The target is the plasmid stabilisation system protein from Moraxella, or possibly one domain of it.

Target sequence: MPQLKLSQNAVANLAELDLSAAALDKLSKAFDLVCVFPNAGQLSERAKEQGENMREKSVRVGKRGYSFLYYHNQNHDEIVVLAVKASRQNIFNILD

Starting minibinder: QEQEQHNQRSFKTKIILLAIAVINKVKKIVKKIKKKVDGDGKGKKIKKIIKIIEELLDKLLIFIIKKFEEKGVIIKI

The two are predicted to dock like this:
């Protein structure tokens, strides 16, 4: 089972989101889900421009939604979460 | 047994998420106190203390990121 890793950018995104306890639980479970099923997320259209194998997984928490961008680093058997956003955001925030 | 090993692996992720959520909740509480103090015109010393607390919360987040980078849970890309 791949190890879960978070990028610095994903941690920064999580720090800016107003996450409830329920959102934390569901995001943690979704991270575990993509570790078991690396292809559970949809192929990201924007990631195709910069590289392949980036996927996006959505999570619903009541009336709110979140999604995260990740990829499966097969060489190191890792799932790397690259970014997290609220569903109302159109674009993932990437730190320069 | 299998469940315990799985829980240990996801435990690090839950700790990071919990730490972020706690920092954000404390920042919100501090912001509410700041608004009450601003409306009163009193508490110049309290406003200074609030600013120091906000700075310490930012430094705590940076510390947590660096600590988990050392453990390989958070990575630079």
């Amino acid at each position: 089972m791949p190890q879960l890793k978070l990028s610095q950018n994903a941690v920064a995104n999580l720090a800016e989101l107003d996450l409830s306890a329920a959102a934390l639980d569901k995001l943690s479970k979704a991270f575990d889900l993509v570790c078991v099923f690396p292809n559970a997320g949809q192929l990201s259209e924007r990631a195709k421009e910069q590289g392949e194998n980036m996927r996006e997984k959505s999570v619903r928490v009541g009336k709110r939604g979140y999604s995260f961008l990740y990829y499966h680093n097969q060489n190191h058997d890792e799932i790397v979460v690259l970014a997290v956003k609220a569903s109302r955001q159109n674009i993932f925030n990437i730190l320069d | 047994q299998e469940q315990e090993q799985h829980n240990q692996r996801s435990f690090k992720t839950k700790i990071i998420l919990l730490a972020i959520a706690v920092i954000n909740k404390v920042k919100k509480i501090v912001k509410k106190i700041k608004k009450k103090v601003d409306g009163d015109g009193k508490g110049k010393k309290i406003k200074k203390i609030i600013k120091i607390i906000e700075e310490l919360l930012d430094k705590l987040l940076i510390f947590i990121i660096k600590k988990f980078e050392e453990k390989g849970v958070i990575i630079k890309i």

All structures and outcomes here are computed predictions, and none has been measured in a laboratory.

The first variant combines I20P and I75E, and the modelled interface deteriorates. Neither it nor the starting design settles into a reliable position on the target, so there are no contacts to compare. Proline may disrupt the binder's first helix, but its effect cannot be separated from that of the new charge in the loop at 75. The starting design remains the current lead.

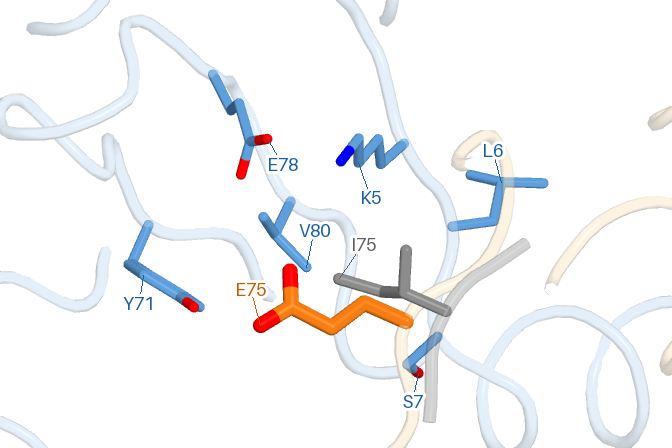
I75E near target K5, L6, S7 and V80, with the old side chain in gray, the new one in orange and target residues in blue. The close-ups each come from a single predicted structure, whose polar contacts are dashed; a bond that most other predictions lack is treated as absent in the text.

With R9Y and N24S, both in the first helix, the modelled interface improves and a defined arrangement appears. Binder Y9 rests against target Q3, while binder S24 touches target A15 and hydrogen-bonds to the backbone of A15 and L17. Tyrosine offers a broad packing surface, and serine's short reach suits a close approach to a backbone. Either could be responsible, and both enter the current lead.

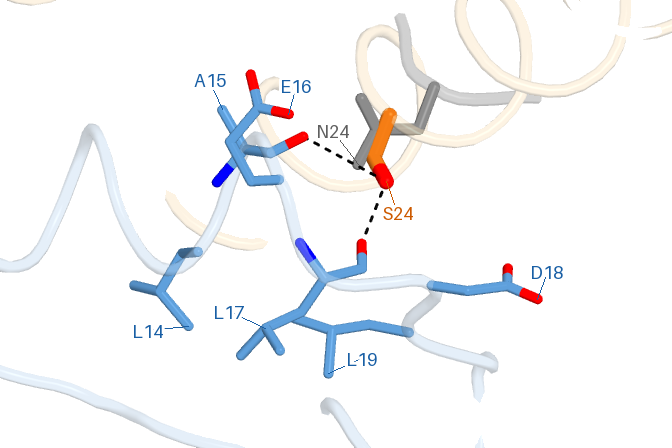
N24S beside target residues L14 through L19.

G72L makes the modelled interface deteriorate sharply. In the current lead, this loop glycine forms a backbone hydrogen bond to target K5; with leucine, the binder has no dependable placement. Glycine can adopt backbone angles that are unfavorable for other residues, and the loop may need that freedom.

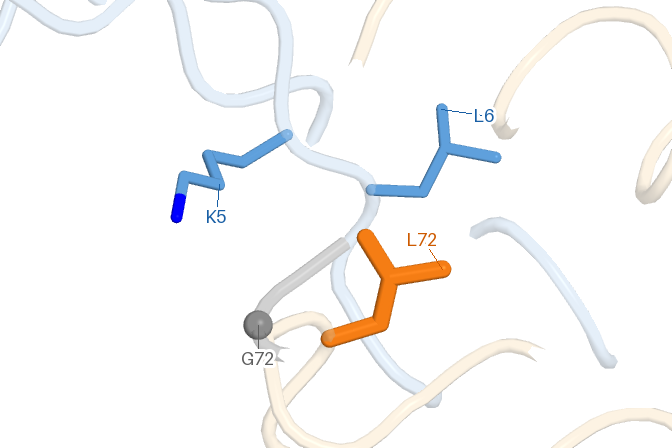
G72L overlaid on the earlier design's pose, near target K5 and L6.

Next come I20A, K27Q and E69L, and the modelled interface deteriorates greatly. Binder I20 had lain against target V11, L14 and A15, binder K27 had formed a salt bridge with target E16, and E69, in the binder's second helix, had hydrogen-bonded to target Q8. Hydrophobic bulk, a charge pair and a polar contact go at once, so the uncertain placement that follows cannot be traced to any one.

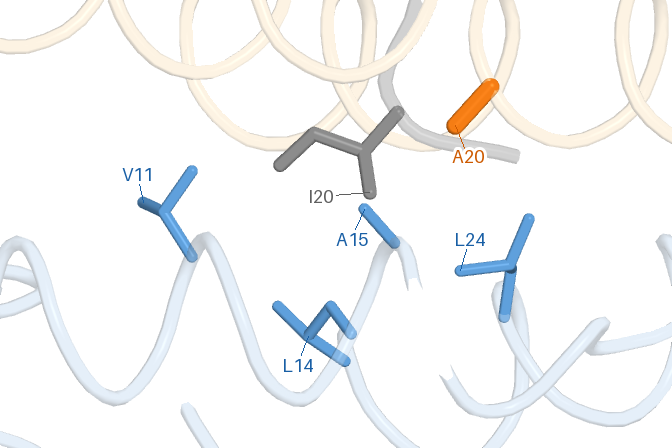
I20A facing target V11, L14, A15 and L24.

A variant carrying I20G, K27H and K76N brings a large deterioration, again with no clear docking position. Glycine leaves no side chain for the target's V11, L14 and A15 patch, and mostly neutral histidine is a poor stand-in for lysine opposite target E16. The loop lysine that touched target Q8 is also replaced, so the causes remain entangled.

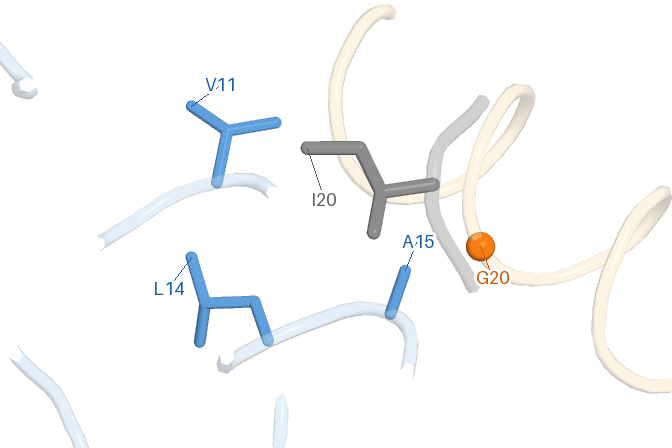
I20G opposite target V11, L14 and A15.

The modelled interface improves with T13M. Threonine in this first-helix position touched target L4, whereas methionine reaches both L4 and L6, suggesting that a longer, flexible nonpolar chain better covers these strand leucines. Binder Y9 also gains packing and a backbone hydrogen bond with target L4, and binder K31 pairs with target E16, although binder L17 loses touch with target L14. M13 joins the current lead.

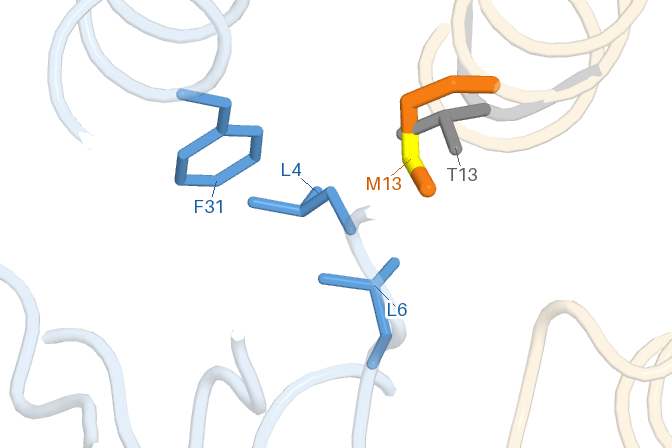
T13M with target L4, L6 and F31.

When Y9M, S24E and V73Q are introduced together, the modelled interface deteriorates severely, and the binder's location becomes uncertain. Methionine lacks the hydroxyl that tyrosine can offer the backbone of target L4. Glutamate puts a larger, charged group where serine met the backbone of target A15 and L17. Binder V73 had paired backbone to backbone with target L6, which glutamine could in principle also do. No single substitution is isolated.

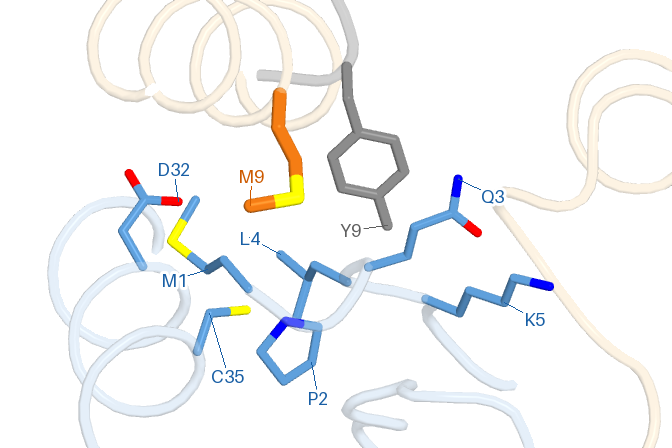
Y9M near target M1 through K5, D32 and C35.

Under K27N alone, the modelled interface deteriorates. The first-helix lysine formed a salt bridge with target E16, while the shorter, neutral asparagine only grazes target A15 and E16. In this particular design, the charge pair appears to contribute something that asparagine does not replace, and K27 stays.

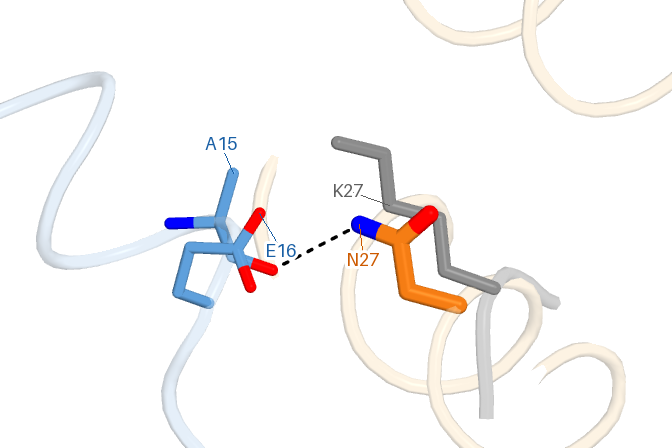
K27N next to target A15 and E16.

Combining A21L, K31R and I75V improves the modelled interface. Alanine at binder position 21 reached only target L24; leucine spreads across target L19, S20, A21 and L24. Binder R31 maintains the salt bridge with target E16. Binder V75 gives up contact with target V80 but still touches K5 and keeps its backbone hydrogen bonds with L6 and Q8.

Elsewhere, binder L17 shifts from target S28 and F31 to L24, binder K27 packs against target E16, and binder S24 loses its hydrogen bond to target A15. The leucine's wider coverage is a plausible source of the gain, though it is not tested alone. All three substitutions are carried forward.

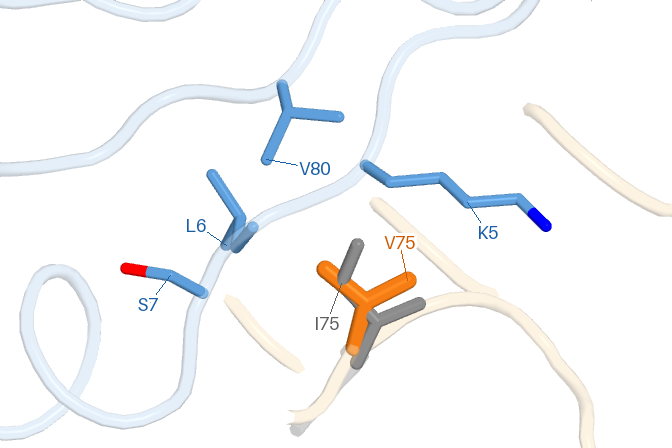
I75V alongside target K5, L6, S7 and V80.

K76P leaves the modelled interface essentially unchanged. Lysine and proline both merely brush target Q8, so this loop side chain seems to matter little. Binder E69 and V75 add packing against target Q8 and S7 respectively, while binder D58 comes close to the like-charged target E16. The current lead keeps K76.

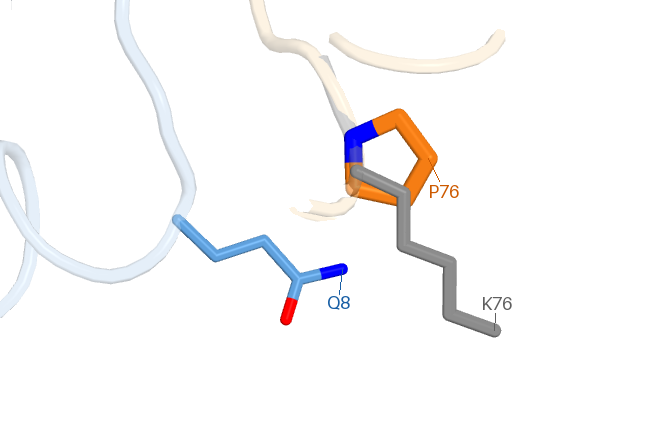
K76P beside target Q8.

A steep deterioration of the modelled interface follows I23K and R31Q, and no reliable arrangement remains. Binder I23 had only skimmed target A15, while binder R31 had paired with target E16. Losing that salt bridge may be costly, but so may placing a charged lysine at a previously hydrophobic helix position.

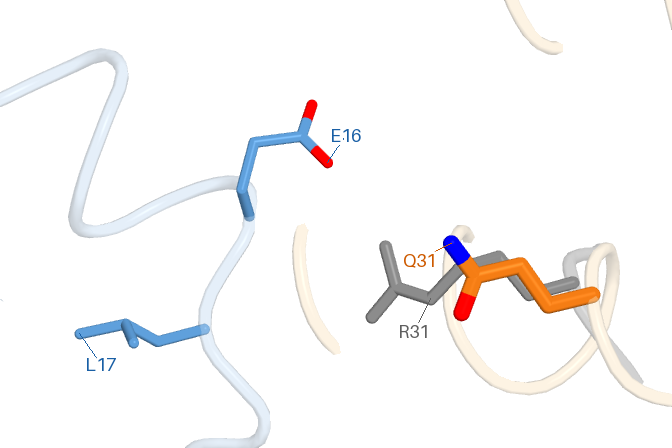
R31Q overlaid on the earlier design's pose, near target E16 and L17.

With M13E and I20W, the modelled interface deteriorates heavily and the binder can no longer be placed with assurance. Glutamate introduces charge where methionine covered target L4 and L6. Tryptophan is hydrophobic, but may be too large for the space isoleucine occupied against target V11, L14 and A15. Either change could account for the result.

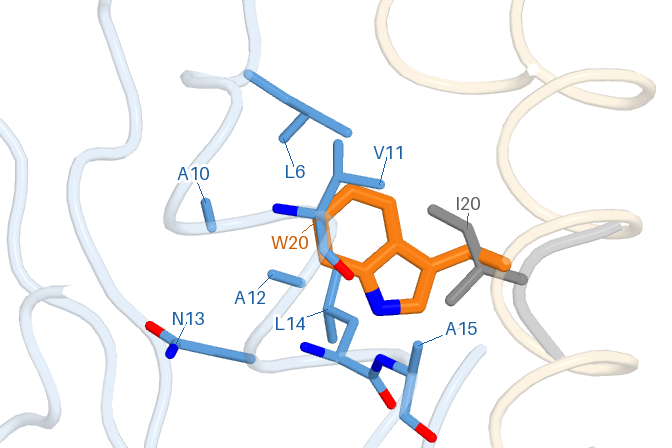
I20W overlaid on the earlier design's pose, near target L6 and A10 through A15.

For L21Y, I23L and E69K, the modelled interface deteriorates. Binder Y21 touches the same target residues as leucine did, and binder L23 stays at the fringe of target A15. Binder K69 contacts target Q8 without glutamate's hydrogen bond. Binder S24 also loses its hydrogen bond to target L17, and binder K27 its packing against target E16. These losses may outweigh a new salt bridge between binder K25 and target D18.

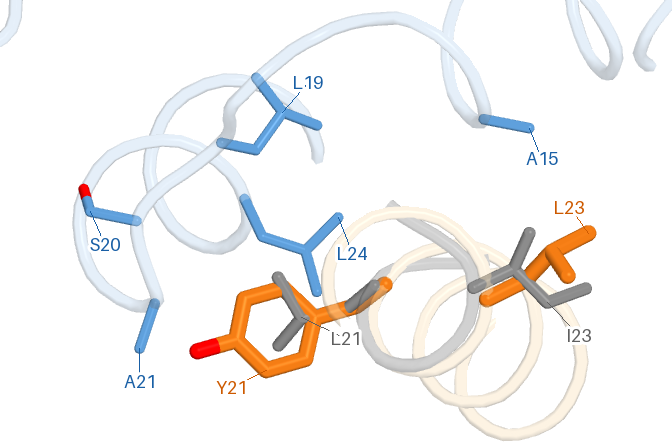
L21Y and I23L with target A15, L19, S20, A21 and L24.

The single substitution I65R causes a large deterioration. Arginine in the second helix still lies against target Q8 and V11, as isoleucine did. The binder's loop gains contacts with target S7 and Q8, while its first helix loses packing against target S20 and E16. A long charged chain probably suits the nonpolar V11 surface poorly, even though its neighbors are the same.

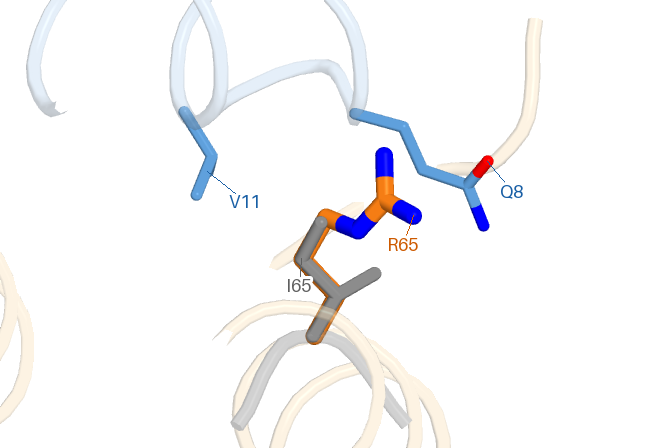
I65R against target Q8 and V11.

F68G improves the modelled interface greatly. Neither phenylalanine nor glycine at this second-helix position makes a steady contact with the target, and binder G72 actually loses its hydrogen bond to target K5. The contacts therefore do not explain the gain. Removing the ring might let the helix end and following loop settle differently, but that is conjecture. G68 becomes part of the current lead.

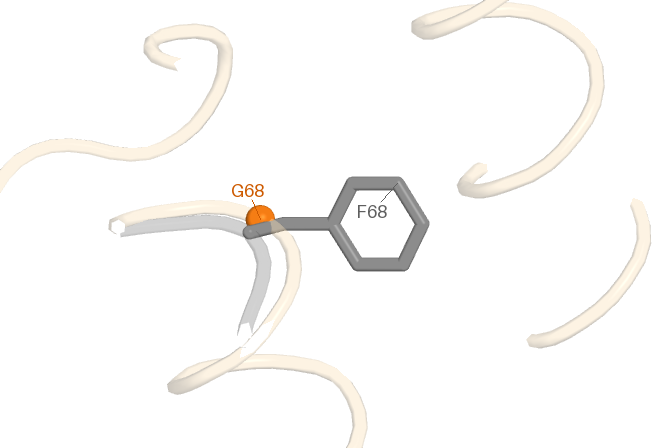
F68G, with no target residue close enough to be drawn.

After S24H, the modelled interface deteriorates sharply. Serine touched target A15 and hydrogen-bonded to the backbone of L17. Histidine keeps these interactions, adds a hydrogen bond to the A15 backbone and presses against target L17 and D18. However, binder L21, K27 and K28 lose packing with target S20, E16 and D18 respectively. The larger ring seems to gain local contacts by unsettling the rest of the helix.

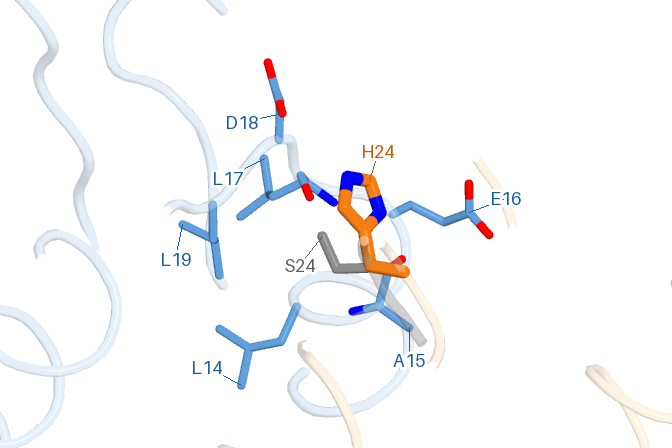
S24H beside target residues L14 through L19.

The modelled interface deteriorates with L61F. In the second helix, leucine covered target V11 and A15, and phenylalanine extends to A12. Hydrogen bonds from binder S24 to target A15 and from binder G72 to target K5 return, but binder L21 and K27 lose packing with target S20 and E16. The ring may be too bulky for both helices to sit comfortably, and L61 is retained.

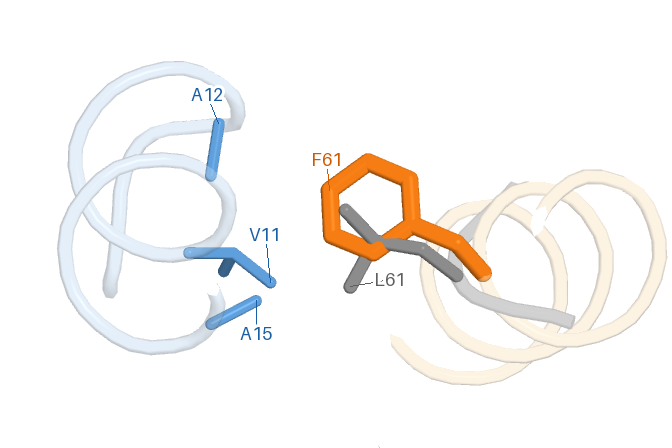
L61F facing target V11, A12 and A15.

K27N, now applied to the updated lead, leaves the modelled interface about the same. Lysine's packing and salt bridge with target E16 give way to a hydrogen bond from asparagine to the backbone of target A15. Binder R31 adds a hydrogen bond to the target E16 backbone, and binder I23 and S24 gain packing with target A15 and L19. This compensation may explain why a previously costly substitution is tolerated here. The current lead keeps lysine.

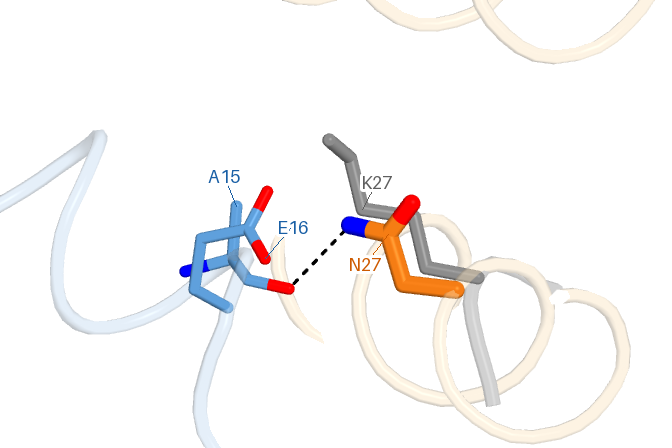
K27N in the updated design, next to target A15 and E16.

With I23V, K44Q and I77Q, the modelled interface holds roughly level. Binder position 23 still only grazes target A15, and position 44 in the second helix stays clear of the target. The terminal glutamine loses isoleucine's contact with target L82, and binder Y9 loses packing with target L4. These contacts appear dispensable in this combination, but the variant is not adopted.

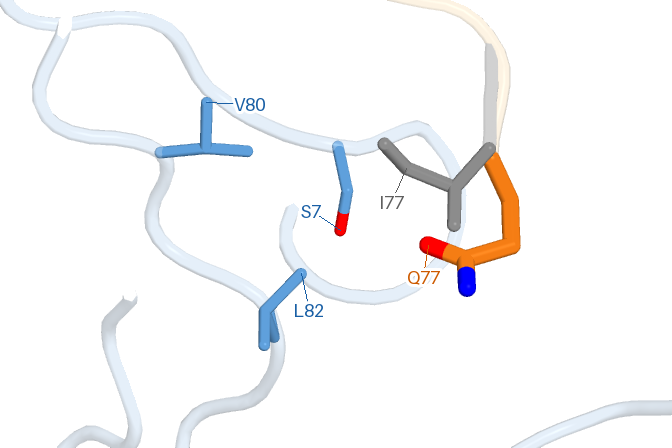
I77Q near target S7, V80 and L82.

The best design carries R9Y, T13M, A21L, N24S, K31R, F68G and I75V. Its modelled interface is greatly improved over the start and is predicted with confidence.

Final sequence: QEQEQHNQYSFKMKIILLAILVISKVKKIVRKIKKKVDGDGKGKKIKKIIKIIEELLDKLLIFIIKKGEEKGVIVKI

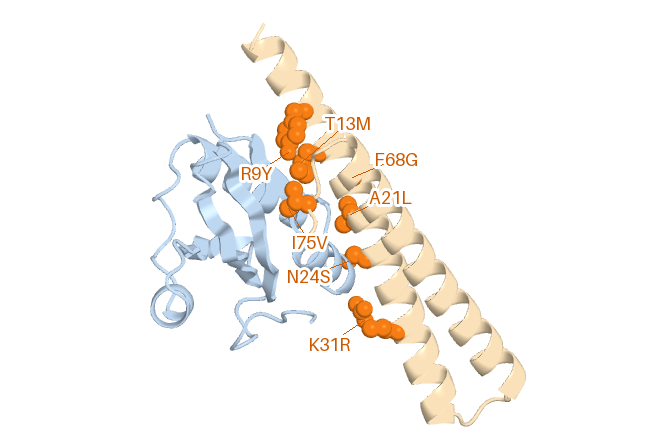
The final complex, with the target in pale blue, the binder in pale orange and side chains that differ from the start as orange spheres.

Against this target, the predictions favor a largely hydrophobic first-helix face: binder Y9 at target Q3 and L4, M13 over target L4 and L6, and leucine at 21 against target L19 through A21 and L24. Around target V11 and A15, they favor medium-sized aliphatic residues at binder positions 20, 61 and 65, though position 20 is never changed alone. Serine suits the close approach of position 24 to the target backbone.

At the polar edge, the favored design places binder R31 and K27 opposite target E16, K28 by target D18, and E69 by target Q8; the need for K27 depends on context. Binder V73 and V75 pair with the target backbone at L6 and Q8, and glycine is preferred at 68 and 72. The predictions disfavor bulky rings at 24 and 61, arginine at 65 and leucine at 72, and they repeatedly show that extra contacts at one residue need not improve the whole interface.